User: The target is an HTH cro/C1-type domain-containing protein from Bacteroidota.

Target sequence: MKNDKAIKAFGQRVRDLRNSLLLSQEQLANSADIPLSQVGRIERGEVNVTISTIYALSKALNTPIDKLLPLVD

Starting nanobody, numbered sequentially along the chain: QVQLVETGGGLVQPGGSLKLSCAASGSISSLDVLGWYRQAPGKQRELVATMLSDGLTMSEDSVKGRFTISRDNAKNTVYLQMNSLKPEDTAVYYCNAKLYGYEIIDYWGQGTQVTVSS

Predicted complex (target, then binder):
Amino acid sequence: MKNDKAIKAFGQRVRDLRNSLLLSQEQLANSADIPLSQVGRIERGEVNVTISTIYALSKALNTPIDKLLPLVD
Amino acid sequence: QVQLVETGGGLVQPGGSLKLSCAASGSISSLDVLGWYRQAPGKQRELVATMLSDGLTMSEDSVKGRFTISRDNAKNTVYLQMNSLKPEDTAVYYCNAKLYGYEIIDYWGQGTQVTVSS
Repeated sequence: MKNDKAIKAFGQRVRDLRNSLLLSQEQLANSADIPLSQVGRIERGEVNVTISTIYALSKALNTPIDKLLPLVD
Repeated sequence: QVQLVETGGGLVQPGGSLKLSCAASGSISSLDVLGWYRQAPGKQRELVATMLSDGLTMSEDSVKGRFTISRDNAKNTVYLQMNSLKPEDTAVYYCNAKLYGYEIIDYWGQGTQVTVSS
């Protein structure tokens, strides 16, 4: 069962954090060890990411998990 | 609202060191991320280093091993220790702080010039 609101909100949050740090998608992809195309799909809300990906993004964005996950209804 | 003021910039020879300071108008312990950015002439502003409230840091590859971000919560001050300076480190250096809510709130200083030249 997918929560489309959460997936889109997460993608937007990742994009906002990356932009706030002035990182390119390629820089984030390399730091998180994620394919560049996958970073783009995550940010557009096209991927229901795994827990492992959430931890990788938390480290790559230097952002605690509770601040990486957005609030959704 | 937080105001940030950078000091410590100047002219230095290659191989030299500088320590930048960023004084905050409020408690820096309540901020989610502290950071330093730089903008060289004709280039876009880029990330140099960040520090989370728990002390975990991240640095741009080109400065790893040479630059260290630190803080003194009692003085509400963020530092950037820059060692082994190179001409390509010449830039205006900006202090940044972030609060994470529904939106990311960024606070920026006005910048301090660092020039590395013989």

Reply: All the structures, and all the effects of mutations on binding, are computed rather than measured.

User: The binder's Leu52, in CDR2, rests against the target's Asn62 and Pro64. Is Leu52Thr a gain, a loss or neutral for binding?

Reply: Neutral, by prediction, so the starting design remains the baseline. Thr52 keeps the Asn62 contact but loses Pro64. Elsewhere, binder Asp32 gains a salt bridge to target Lys67, and binder Met58 meets target Leu21, which may offset that loss.

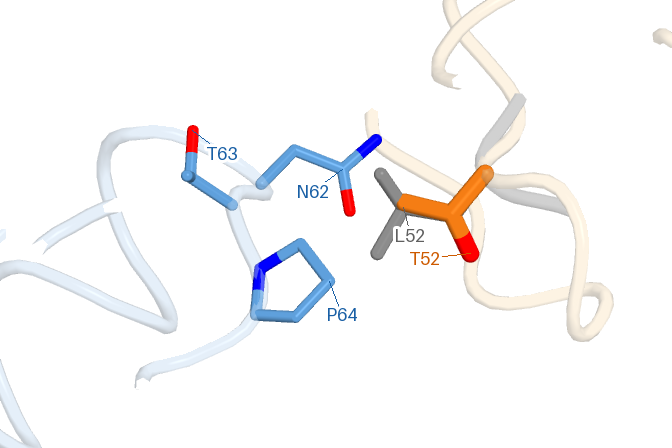
Leu52Thr beside target Asn62, Thr63 and Pro64, with the old side chain gray, the new one orange and target residues blue. Throughout, dashed lines are the polar contacts of just the one model drawn; the text goes by what most predictions agree on, which may be fewer bonds.

User: Tyr102, in CDR3, only grazes the target's Arg13. Is the binder improved by Tyr102Arg?

Reply: It appears so in the predictions, and this becomes the baseline. Arg102 brushes target Arg13, Leu71 and Asp73. A flexible polar side chain may suit this edge better than an aromatic ring, though such faint contacts explain little.

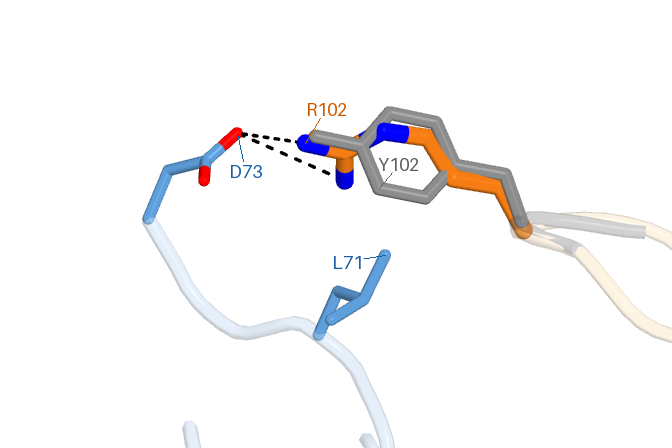
Tyr102Arg with target Leu71 and Asp73.

User: Asp106, in CDR3, hydrogen-bonds to the target's Ser20. What's the likely effect of Asp106Tyr?

Reply: Likely a large loss in binding, so Asp106 stays. The variant cannot be placed reliably on the target, leaving its contacts unknown. The ring may be too bulky to fit beside the helix carrying Ser20.

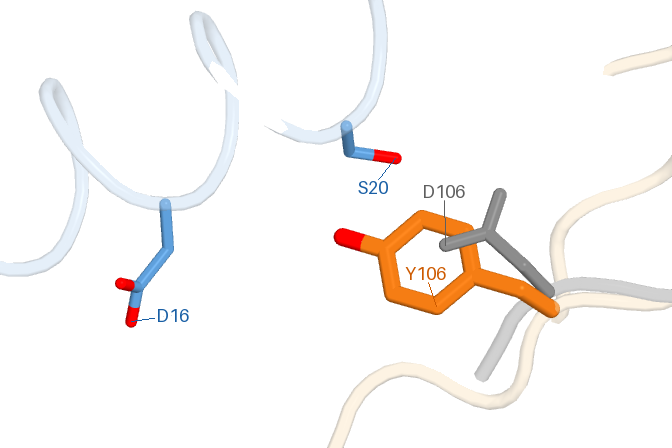
Asp106Tyr laid onto the earlier design's pose, near target Asp16 and Ser20.

User: Leu52Asn replaces the leucine lying against target Asn62 and Pro64. Classify binding as increased, decreased or unchanged.

Reply: Increased, as modelled, and Asn52 joins the baseline. It both touches and hydrogen-bonds to target Asn62, while binder Asp32 settles against target Lys67 in a salt bridge. That bridge also appears with threonine, without a net benefit, so the amide's hydrogen bond is the likelier reason.

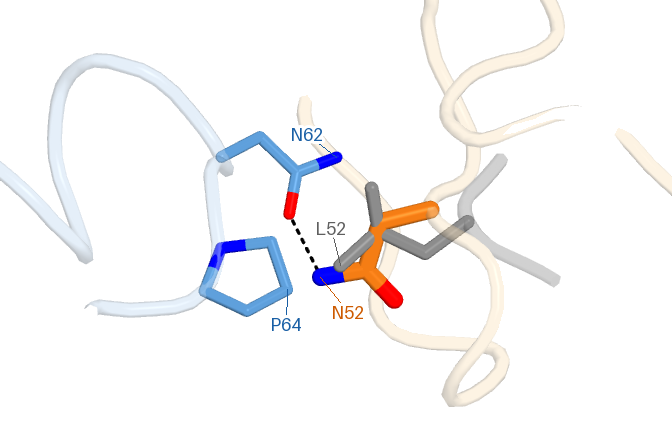
Leu52Asn with target Asn62 and Pro64.

User: Leu56, in CDR2, hydrogen-bonds through its backbone to target Asn62. Does Leu56Thr weaken the binder's hold?

Reply: No, the predicted hold is about the same, and the baseline stands. Thr56 keeps the bond, as one might expect when the main chain makes it. Binder Asp32 loses some close contact with target Lys67, at no evident cost.

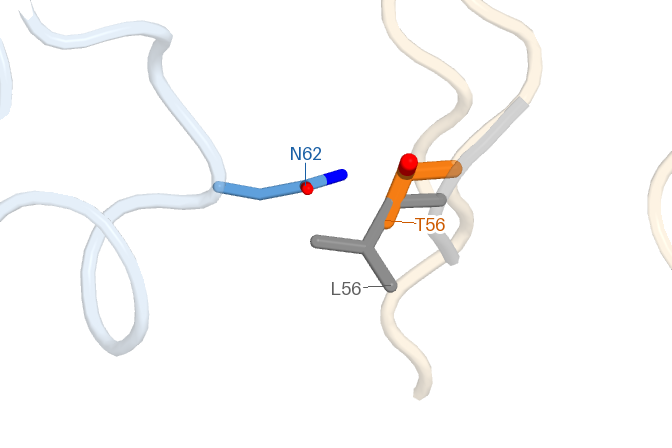
Leu56Thr with target Asn62.

User: Asp54, in CDR2, has only a glancing contact with target Pro64. Label Asp54Ser as gain, loss or neutral.

Reply: Neutral in the predictions, so it is not carried forward. Ser54 has no persistent contact with the target, suggesting that this position is peripheral and its charge matters little.

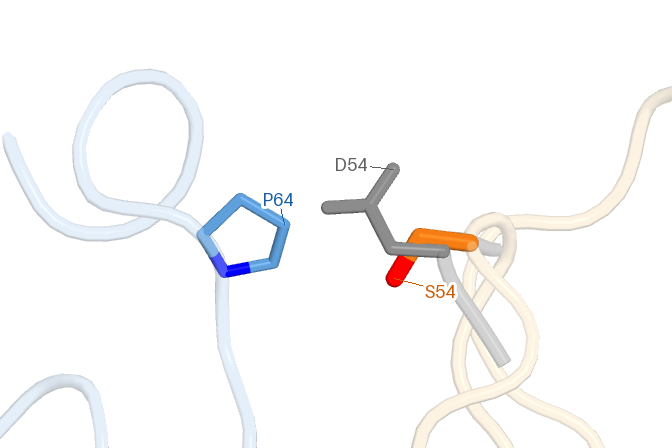
Asp54Ser with target Pro64.

User: Is the binder improved by Asp106Leu, which replaces the carboxylate that hydrogen-bonds to target Ser20?

Reply: It appears not; computed binding hardly changes, and Asp106 stays. Leu106 lies against Ser20. The binder's framework Tyr37 gains a hydrogen bond to the Ser20 backbone as its Lys98 loses one. Binder Met58 meets target Leu21, but binder Asp32 lets go of target Lys67. These exchanges may cancel out.

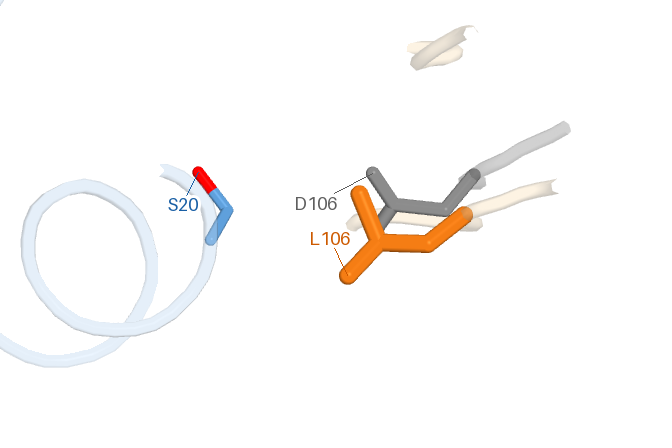
Asp106Leu with target Ser20.

User: In CDR2, Thr50 hydrogen-bonds to target Asn62, as does the backbone of Leu56. What's the likely effect of Thr50Asn+Leu56Val?

Reply: Likely a large gain in binding, and the pair enters the baseline. Asn50 and the Val56 backbone still bond to Asn62, so the contacts don't explain the gain. The amide might offer better bonding geometry, or the smaller valine might fit better, but this variant cannot separate them.

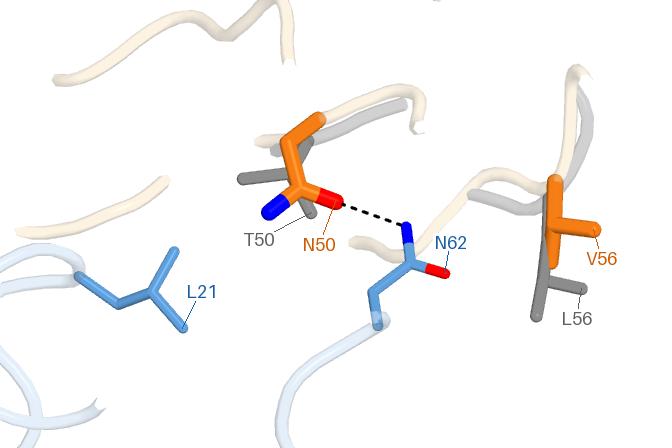
Thr50Asn+Leu56Val with target Leu21 and Asn62.

User: In CDR3, Lys98 touches target Ser20 and hydrogen-bonds to its side chain and backbone, while Ile104 sits against target Asp16, Leu17 and Ser20. Is binding increased, decreased or unchanged by Lys98Val+Ile104Leu?

Reply: Sharply decreased, by prediction, so neither mutation is kept. Val98 scarcely reaches Ser20, and Leu104 trades Ser20 for target Arg13. New contacts from binder Asn52 to the target's Asn62 backbone, and from binder Met58 to target Leu21, do not compensate. Losing the interactions around Ser20 is a plausible cause, though neither mutation can be blamed alone.

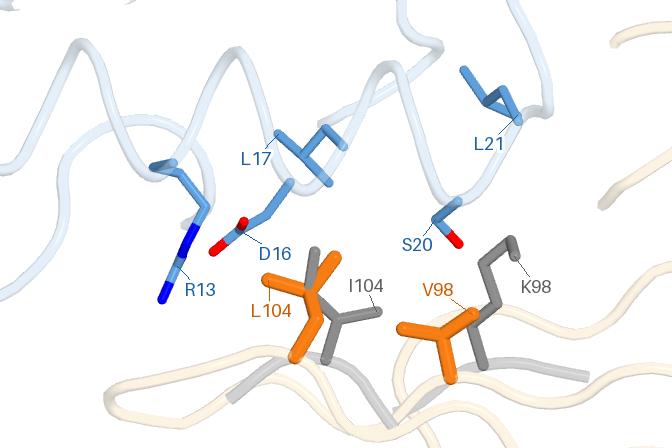
Lys98Val+Ile104Leu with target Arg13, Asp16, Leu17, Ser20 and Leu21.

User: Asp32, in CDR1, forms a salt bridge with target Lys67. Does Asp32Glu reduce the binder's hold?

Reply: Yes, the predicted hold is reduced, and Asp32 stays. Glu32 keeps the bridge and also leans against Lys67, so the contacts give no clear reason. Perhaps the longer side chain pays more in lost flexibility to make the same charge pair.

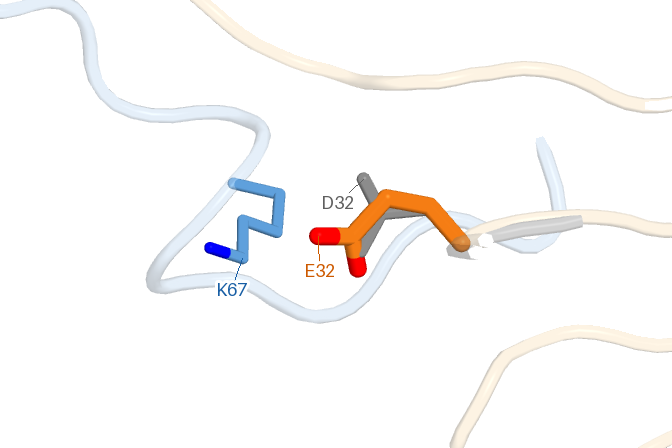
Asp32Glu with target Lys67.

User: The binder's Asn52 touches and hydrogen-bonds to target Asn62. Would you label Asn52Val a gain, a loss or neutral?

Reply: A predicted loss, so the baseline keeps Asn52. Valine still touches Asn62, but its side chain cannot hydrogen-bond, and the bridge from binder Asp32 to target Lys67 also goes. This supports the idea that the amide matters here.

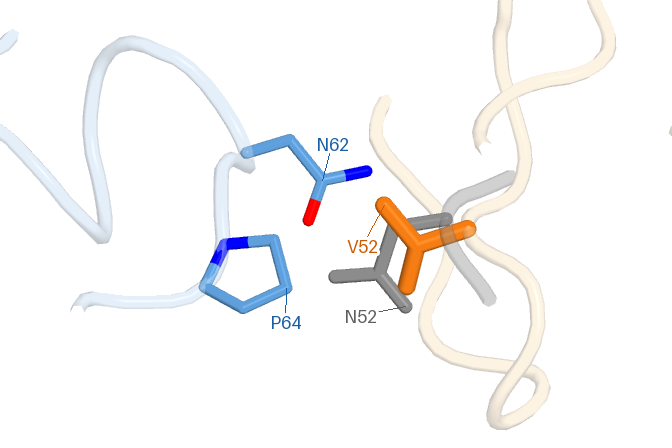
Asn52Val with target Asn62 and Pro64.

User: The binder's Ile104 nestles against target Asp16, Leu17 and Ser20. Does Ile104Tyr improve the design?

Reply: It appears not; computed binding worsens greatly, and Ile104 stays. No dependable arrangement of the complex emerges, so there are no new contacts to read. A large ring probably cannot fit where isoleucine meets the helix.

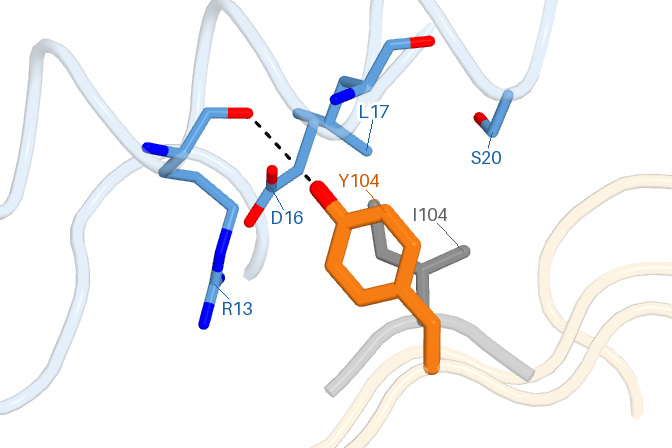
Ile104Tyr with target Arg13, Asp16, Leu17 and Ser20.

User: Tyr100, in CDR3, lies against target Leu17, Thr63 and Lys67. What is Tyr100Leu likely to do?

Reply: A gain in binding is predicted, making this the baseline. Leu100 keeps Leu17 and Lys67, gives up Thr63 and adds a backbone hydrogen bond to target Arg13. The smaller nonpolar side chain may preserve the useful packing while letting the loop settle closer.

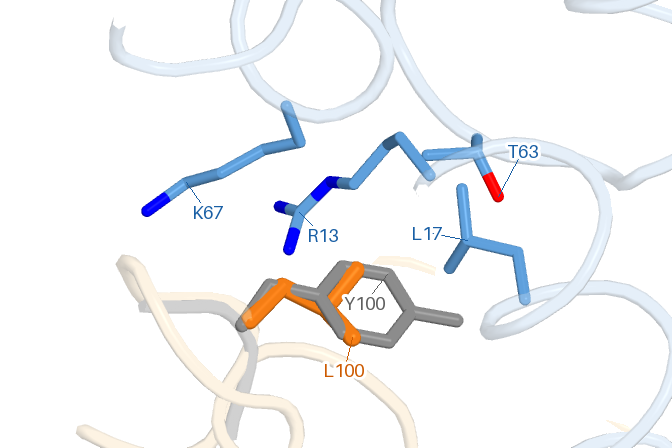
Tyr100Leu with target Arg13, Leu17, Thr63 and Lys67.

User: The binder's Asp106 still hydrogen-bonds to target Ser20. Classify binding with Asp106Thr as increased, decreased or unchanged.

Reply: Essentially unchanged, as computed, so the baseline stands. Thr106 makes no lasting target contact. Binder Lys98 loses its bond to the Ser20 side chain, while binder Tyr37 gains one to that residue's backbone. With both leucine and threonine tolerated, the aspartate's hydrogen bond looks dispensable.

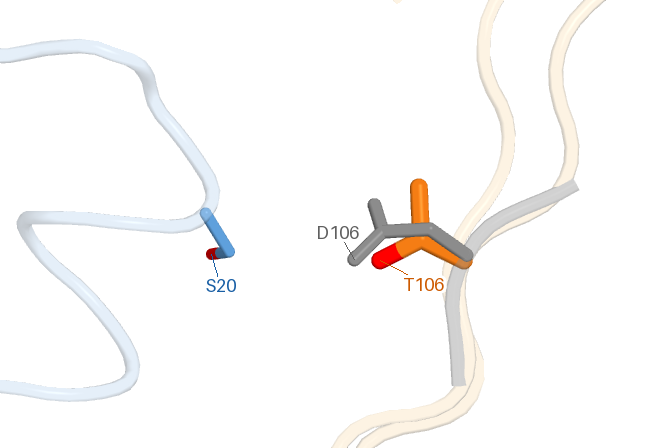
Asp106Thr with target Ser20.

User: Ile104Asn changes the side chain resting on target Asp16, Leu17 and Ser20. Does it loosen the binder's hold?

Reply: Yes, the predicted hold is far weaker, and Ile104 is retained. Asn104 only skims target Arg13, Asp16 and Leu17. Binder Arg102 loses packing against target Leu71, binder Asp106 loses its Ser20 bond, and the backbone of binder Leu100 switches from Arg13 to target Lys67. Binder Tyr37 gains a bond to the Ser20 backbone. Such widespread shifts suggest that isoleucine's nonpolar packing anchors CDR3.

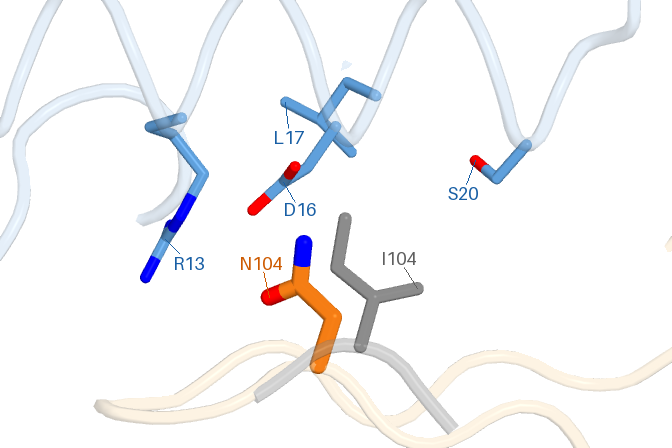
Ile104Asn with target Arg13, Asp16, Leu17 and Ser20.

User: The binder's Asp32 pairs with the charge of target Lys67. Is Asp32Asn a gain, a loss or neutral?

Reply: A large predicted loss, so Asp32 stays. Asn32 makes only faint contact with Lys67, and binder Leu100 comes away from target Leu17. Asparagine is about the size of aspartate but uncharged, which points to the missing salt bridge.

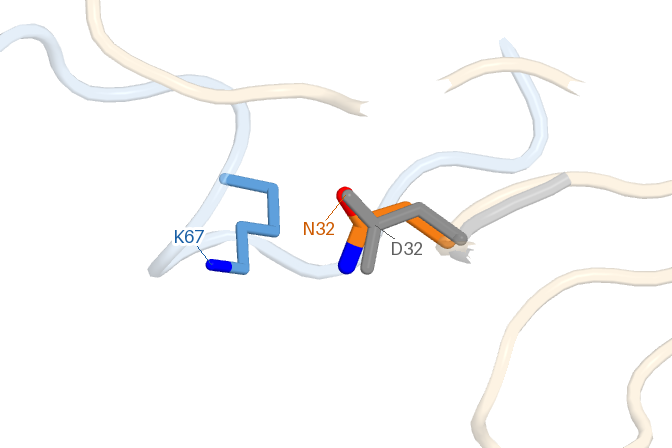
Asp32Asn with target Lys67.

User: The binder's Val56 bonds through its backbone to target Asn62. Is the design improved by the reversion Val56Leu?

Reply: It appears not; modelled binding is much the same, and Val56 remains. Leu56 keeps the bond, and binder Asn52 adds one to the Asn62 backbone. Since leucine serves about as well as valine, Thr50Asn probably accounts for most of the earlier paired gain.

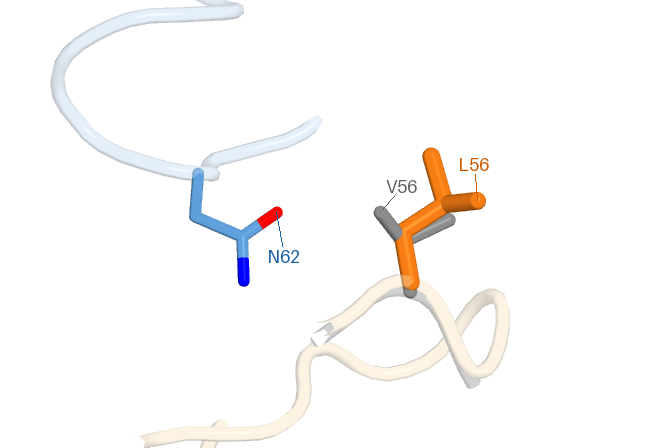
Val56Leu with target Asn62.

User: In the baseline, the binder's Arg102 lies against target Leu71 and forms a salt bridge with target Asp73. What's the likely effect of Arg102Asn?

Reply: Likely no real change, so Arg102 stays. Asn102 merely brushes target Arg13 and Leu71. The salt bridge therefore seems to add little, and the earlier gain here may owe more to removing tyrosine than to adding a charge.

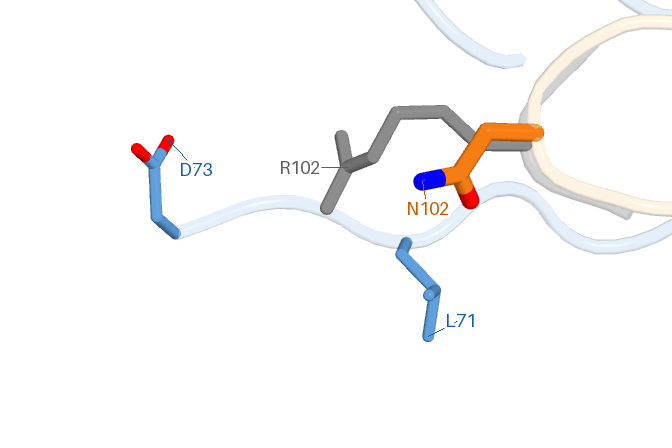
Arg102Asn with target Leu71 and Asp73.

User: Which design comes out best overall?

Reply: The one carrying Thr50Asn+Leu52Asn+Leu56Val+Tyr100Leu+Tyr102Arg. It is predicted to bind far better than the starting nanobody, and its interface is modelled with confidence.

Its sequence: QVQLVETGGGLVQPGGSLKLSCAASGSISSLDVLGWYRQAPGKQRELVANMNSDGVTMSEDSVKGRFTISRDNAKNTVYLQMNSLKPEDTAVYYCNAKLLGREIIDYWGQGTQVTVSS

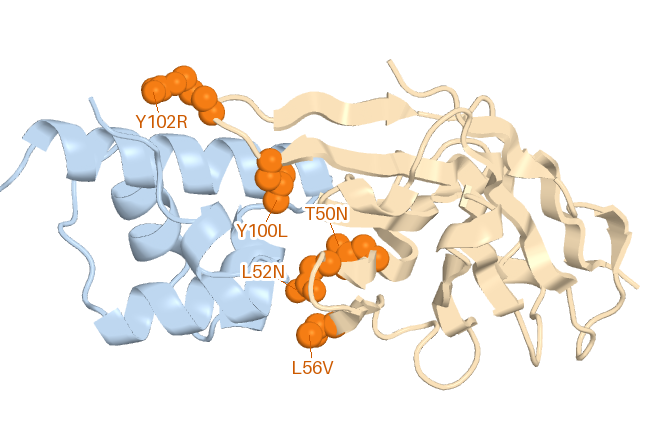
The whole final complex, with the target pale blue, the binder pale orange and the side chains that differ from the start as orange spheres.

User: What does this target want from a binder?

Reply: The predictions favor a match at three places. At the target's loop residue Asn62, they favor hydrogen-bonding amides at binder positions 52 and, probably, 50. Opposite target Lys67, they favor a short, negatively charged side chain at binder position 32: aspartate does better than glutamate and far better than asparagine.

Along the target helix from Arg13 to Ser20, they favor medium-sized nonpolar side chains, the binder's Leu100 and Ile104. Binder Lys98 is worth keeping for its bonds to Ser20, although it is never mutated alone. The binder's Tyr37, Arg45, Met58 and Gly101 also contact the target, but their importance is untested.

Binder positions 54, 56 and 106 tolerate some variety, and 102 does about as well with asparagine as with arginine. The predictions argue against tyrosine at 100 and 102, and strongly against it at 104 and 106. They also disfavor valine at 52, asparagine at 104 and the Lys98Val+Ile104Leu pair.